Reading a nanobody interface with ferrous iron transport protein A

The starting design is a 125-residue nanobody that sits against ferrous iron transport protein A from Robiginitomaculaceae, mainly through its CDR2 and CDR3 loops. Every structure and binding outcome here is a computational prediction, not a measurement.

Target sequence: MTLRDLQKGCTARVTGFHYDDDELETRLREIGFAEGDEVELMHVGLFGQNPITVKLNGALIAMRKNEAGVVIIENPIT

Starting nanobody: DVQLVESGGGLVQAGGSLRLSCAASGFTLSDSDMYWGRQAPGKGREWVSGIFADDGDTAYASSVKGRFTISRDNAKNTLYLQMNNLKPEDTALYYCAKRKDDREIYDPIRDADYWGQGTQVTVSS

This is the structural model for those sequences.
């Protein structure tokens, strides 16, 4: 499953990235995503162009829903 | 022009309360995701709270959850942060920030285009 599939209020651990978008993976790693990190879904925008917002390592990160689809996660911890 | 002016800071004893205000001009506050951040002396900027335009939902950093409440008054175009049970580690310059409109991946505190000059909160032990 990917970060796009995580429900609001749930936390999951990052396990990888979809390999077919190297530029996006590079940007995600630069902002702080790494395998083993826990990410919490804080808000899902109501409309398709509105971002999702996650907590990662104490920081708040906003991204588009398709960008969240690149981040592979384990099943939610909570 | 977008402007954000914070106020309401001051000196308070531990356990006390303050309400911060952020007066917005140049845009309709309820149309944008809005955030509170803070910067303690000698430390980096830290996200505190956010309120999301599309549904009015709120989010808080773990260190303030249950003690701080973000809100807004759309008639006054003003964002608020109610701070209860203040602790010495809450001592910081507090500022509000407006969401960037055209970023793909961003940190709202690091990457904000607009924030105010801040209001100082000092919590004595």

Numbering is sequential along each chain, not by an antibody scheme. In the binder's CDR2, F52, D54 and D55 gather around target H43. In CDR3, I105 rests against the target's helices, while Y106 pairs its backbone with a strand at target A62. Binder Y35, W47 and P108 surround target L60. Each mutant is compared with the parent sequence, meaning the best design so far.

Q: Would E104D leave the nanobody binding any differently from the parent sequence?

A: No, predicted binding is essentially the same, so the parent stays. The shorter aspartate keeps the salt bridge to target R27. It loses a backbone hydrogen bond to target R64 but also escapes the like charge of target E67, and these effects may cancel.

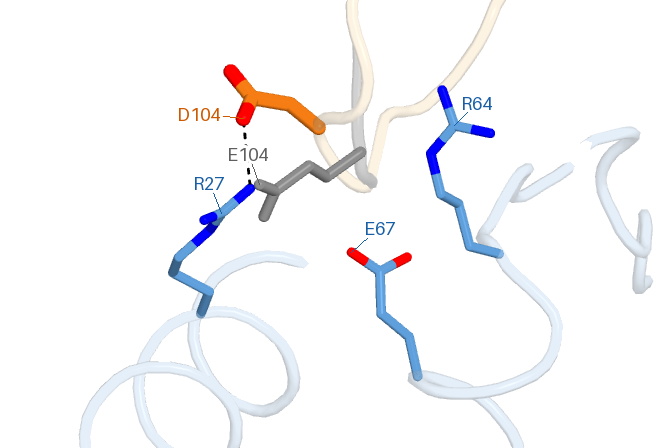
E104D beside target R27, R64 and E67, with the old side chain gray, the new one orange and target residues blue. Dashes in these pictures mark polar contacts in a single prediction; the text counts only contacts that most of the models share.

Q: Do A53G and E104G together weaken the interaction?

A: No, the modelled interaction tightens, and both mutations carry forward. Binder position 53 has no lasting target contact either way. G104 gives up the salt bridge and backbone bond and only grazes the target, while binder D55 and D57 settle against target H43. Removing an acid near target E67 may help, as may added flexibility, but neither mutation can be credited alone.

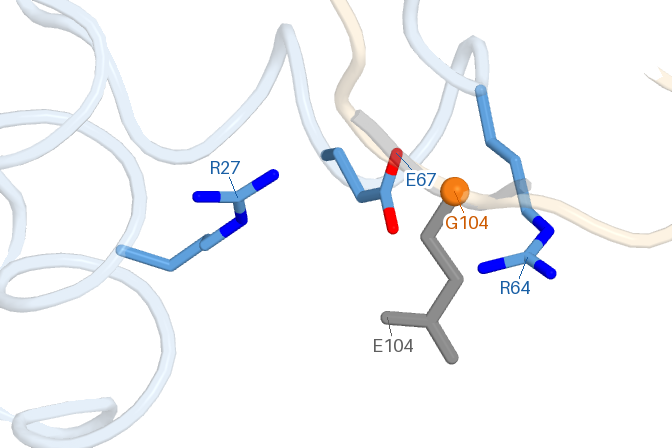
E104G with target R27, R64 and E67.

Q: What's the binding verdict on F52P with Y106L?

A: Very unfavorable: predicted binding is far weaker, with no reliable placement on the target. In the parent sequence, F52 lies against target H43 and T53, and Y106 against target A62. Losing both aromatic rings plausibly removes important packing, and proline may also distort CDR2.

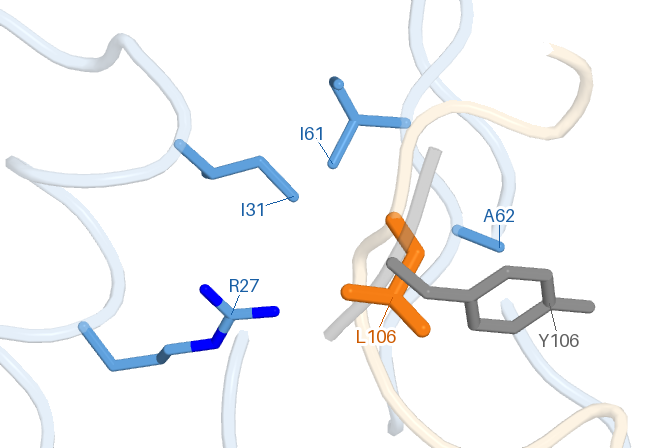
Y106L, overlaid on the parent's pose, with target R27, I31, I61 and A62.

Q: Would A59G with G104L change how the nanobody binds?

A: Yes, it is expected to bind far more weakly, and no convincing complex emerges. Binder A59 only brushes target M42, and G104 lightly meets target A62, M63, R64 and E67. Leucine may crowd that spot, although A59G could contribute.

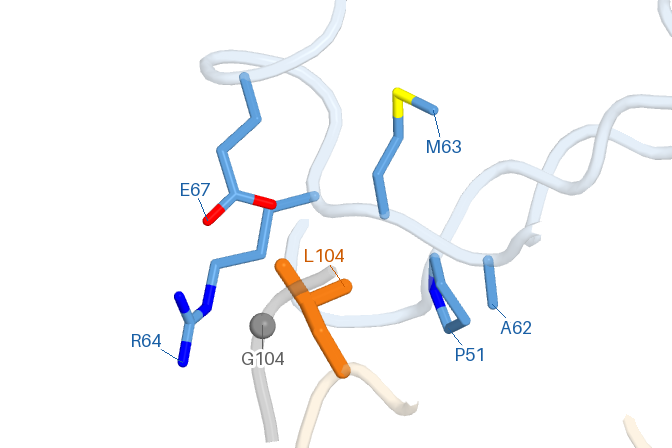
G104L, overlaid on the parent's pose, with target P51, A62, M63, R64 and E67.

Q: Does combining D57S and I105T weaken the interaction?

A: Yes, the computed interaction weakens. S57 loses the salt bridge to target K8. T105 still touches target L28, I31 and M63 and hydrogen-bonds to E67, but lets go of target L24 and R27. The new polar contacts apparently do not repay the combined losses.

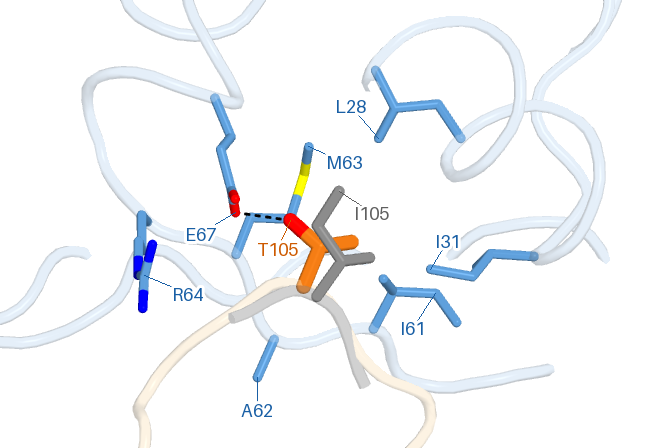
I105T among target L28, I31, M63, E67 and their neighbors.

Q: What's the verdict on G104I alone?

A: Strongly unfavorable: predicted binding falls sharply, leaving no trustworthy bound arrangement. This single mutation shows that binder position 104 is sensitive, despite glycine's faint contacts. Since glutamate and aspartate both allow a complex, the trouble is probably bulky, nonpolar character in a partly charged setting.

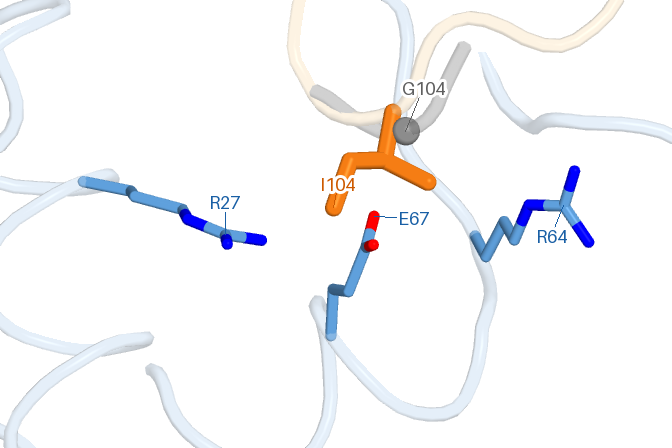
G104I with target R27, R64 and E67.

Q: Would R103Y with Y106I bind any differently from the parent sequence?

A: Yes, more weakly in the prediction. Y103 gains packing and a backbone hydrogen bond with target R64, which the arginine hardly reaches. I106 keeps its backbone bond to target A62 but no longer packs there, and binder D54 loses its hydrogen bond to target H43. The losses seem to outweigh the gains.

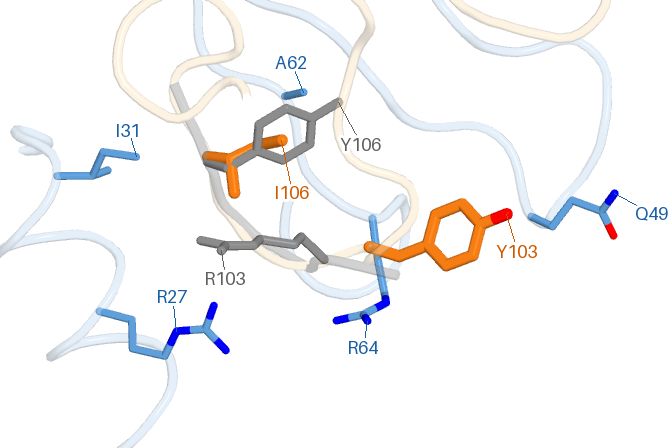
R103Y and Y106I with target R27, I31, Q49, A62 and R64.

Q: Does I105D weaken the interaction?

A: Yes, the modelled interaction weakens greatly, and the nanobody has no dependable position. Binder I105 nestles among target L24, L28, I31 and M63, with R27 and E67 alongside. Aspartate would bury a charge in this largely oily patch next to another acid, a likely reason for the result.

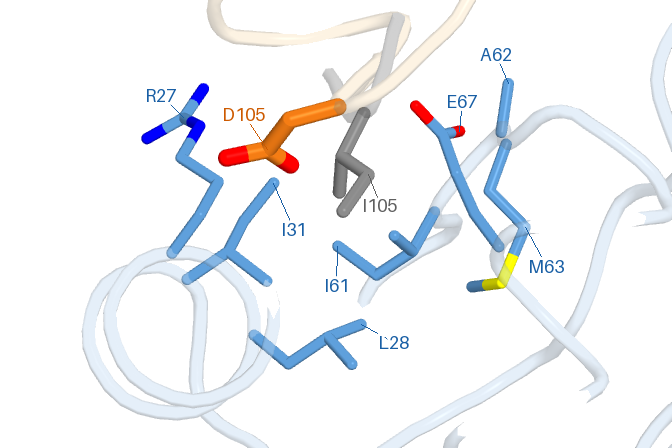
I105D, overlaid on the parent's pose, with target R27, L28, I31, M63 and E67.

Q: How does binding fare with D55M?

A: Unfavorably: it is predicted to weaken. Methionine keeps contact with target L46 but gives up the aspartate's hydrogen bond and packing with target H43. Binder D57 picks up a bond to that histidine, while D54 loses one to target N50. A short hydrogen-bond acceptor seems to suit position 55 better.

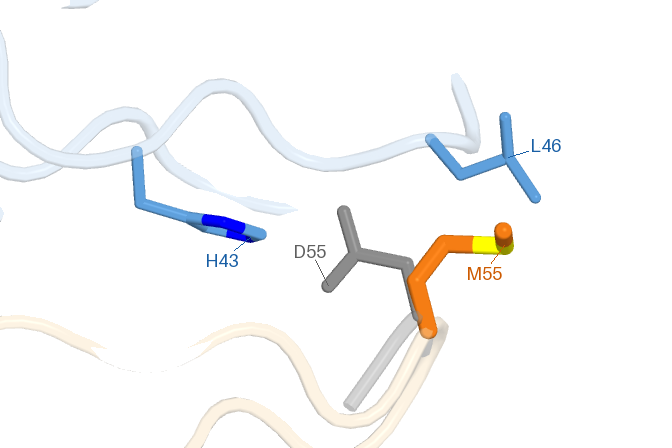
D55M with target H43 and L46.

Q: Would P108A make any difference to binding?

A: Yes, predicted binding is far stronger, and this mutant becomes the parent sequence. Alanine still rests against target L60 and adds a backbone-to-backbone hydrogen bond with it. Proline has no amide hydrogen to donate, so replacing it probably lets the loop pair more fully with the target strand.

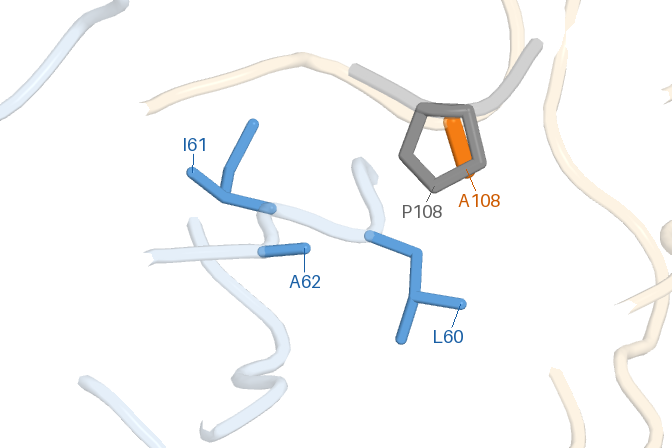
P108A with target L60, I61 and A62.

Q: Do D54G and R99V loosen the interaction?

A: No, the computed interaction tightens, and both are kept. G54 gives up contacts with target H43, L46 and N50, and binder position 99 has no persistent contact before or after. Elsewhere, binder R103 and G104 gain backbone hydrogen bonds to target N50, though R103 also nears the like charge of target R27. The loops may settle better, but the contacts at the mutated positions do not explain the gain.

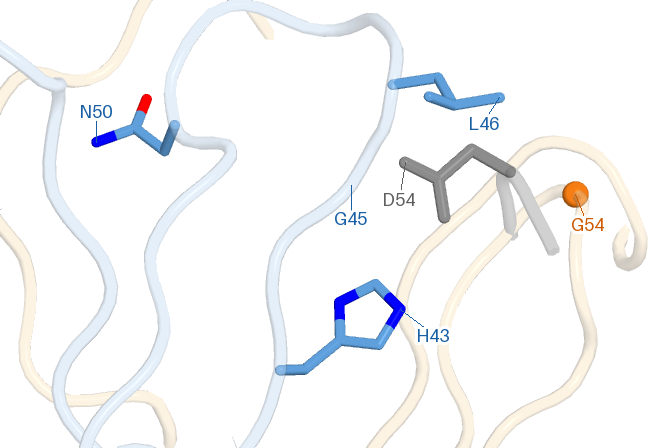
D54G with target H43, G45, L46 and N50.

Q: What's the binding verdict on D101E with A108G?

A: Unfavorable: weaker binding is predicted. Neither acid at binder position 101 holds on to the target. G108 keeps the backbone bond to target L60 but loses its packing there, and the bonds from binder R103 and G104 to target N50 disappear. Binder F52 and A59 gain contact with target L60, apparently without compensating.

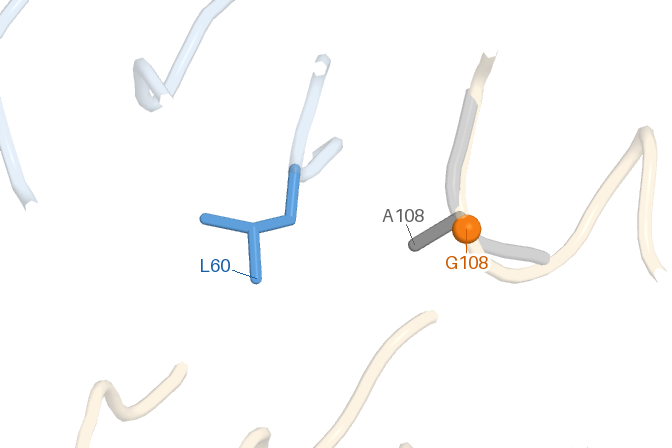
A108G with target L60.

Q: Would A108I leave the nanobody binding any differently?

A: Yes, far more weakly in the model. Isoleucine retains both interactions with target L60 and even reaches target A62, yet binder R103 and G104 lose their bonds to target N50. The larger, branched side chain may shift the loop, so an extra local contact need not improve the whole interface.

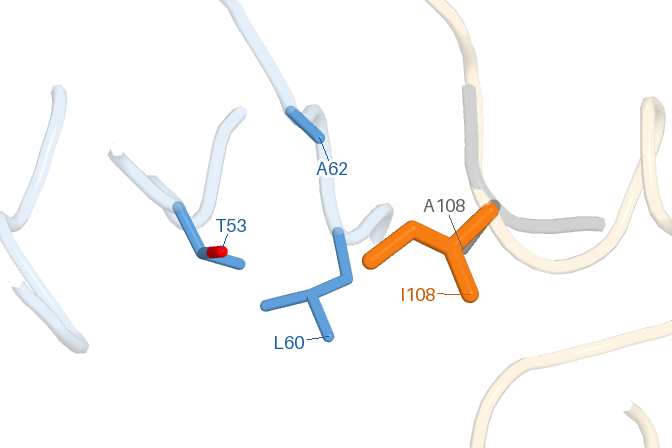
A108I with target T53, L60 and A62.

Q: Does D57L with G104Y weaken the interaction?

A: Yes, the predicted loss is large, and no reliable complex forms. L57 cannot make the salt bridge to target K8, and Y104 puts a ring where glycine's backbone bonds to target N50. Either could be responsible, though the result echoes G104I.

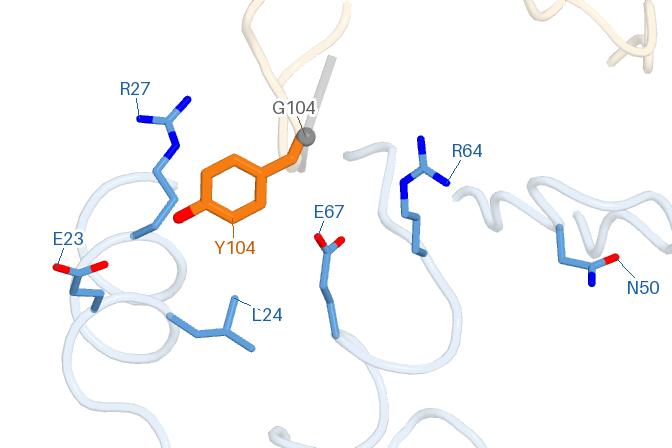
G104Y with target E23, L24, R27, N50, R64 and E67.

Q: Where do F52H and G104H leave binding?

A: Far weaker, by prediction, with the nanobody's placement uncertain. H52 offers a smaller, more polar ring to target H43 and T53, while H104 adds bulk near target N50. Both may hurt, and this mutant cannot separate them.

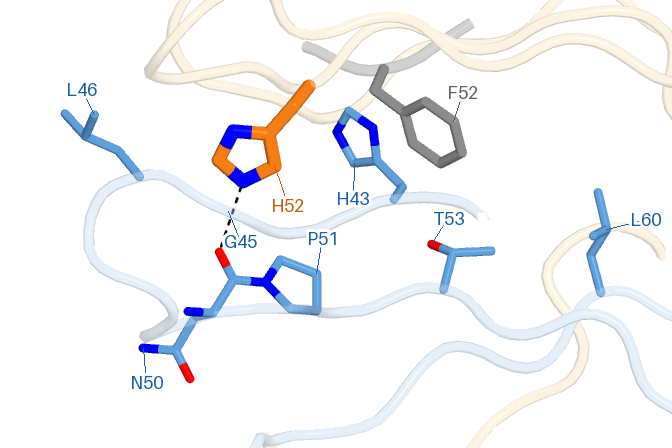
F52H with target H43, T53, L60 and nearby residues.

Q: Would K100D with A108G bind any differently from the parent sequence?

A: Yes, it is expected to bind far more weakly. G108 again loses packing against target L60, and binder R103 and G104 again release target N50. The drop exceeds that of D101E with A108G, hinting that the charge reversal at binder position 100 is costly. Contacts do not show why, since neither residue there steadily touches the target.

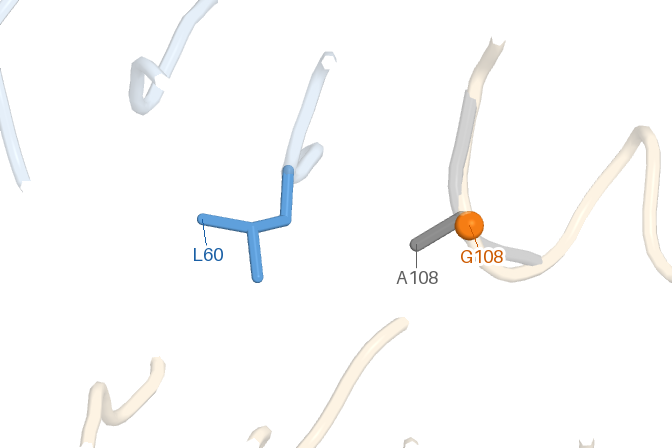
A108G beside target L60.

The best design overall is the mutant that introduces D54G and R99V, which also carries A53G, E104G and P108A. It is predicted to bind far better than the starting design, with a confidently modelled interface.

Final nanobody: DVQLVESGGGLVQAGGSLRLSCAASGFTLSDSDMYWGRQAPGKGREWVSGIFGGDGDTAYASSVKGRFTISRDNAKNTLYLQMNNLKPEDTALYYCAKVKDDRGIYDAIRDADYWGQGTQVTVSS

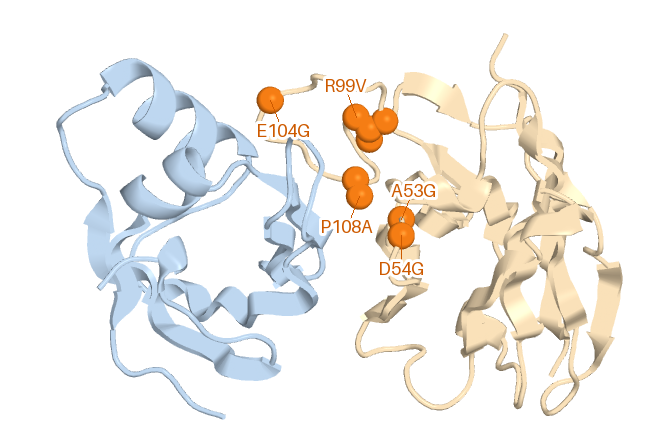
The whole final complex, with the target pale blue, the binder pale orange and side chains that differ from the start as orange spheres.

The predictions favor a CDR3 that pairs its backbone with the target's strand, through binder Y106 to target A62 and binder A108 to target L60. Alanine appears to suit position 108 because it offers both an amide hydrogen and a small packing surface. Binder I105 supplies a hydrophobic side chain for the patch around target L28, I31 and M63, and glycine is the favored neighbor at 104. Around this core, binder D102 and D111 form salt bridges with target R64 and R27, respectively.

In CDR2, the favored design keeps aromatic F52 and hydrogen-bonding D55 against target H43, and acidic D57 beside target K8. Binder Y35 and W47 cover target L60, though neither is varied, and the evidence for F52, D57 and Y106 comes only from paired mutations.

The predictions argue against bulky hydrophobic or aromatic residues at binder position 104, an acid at 105 and methionine at 55. At 108 they disfavor proline, isoleucine and probably glycine, and they suggest caution about reversing the charge of binder K100.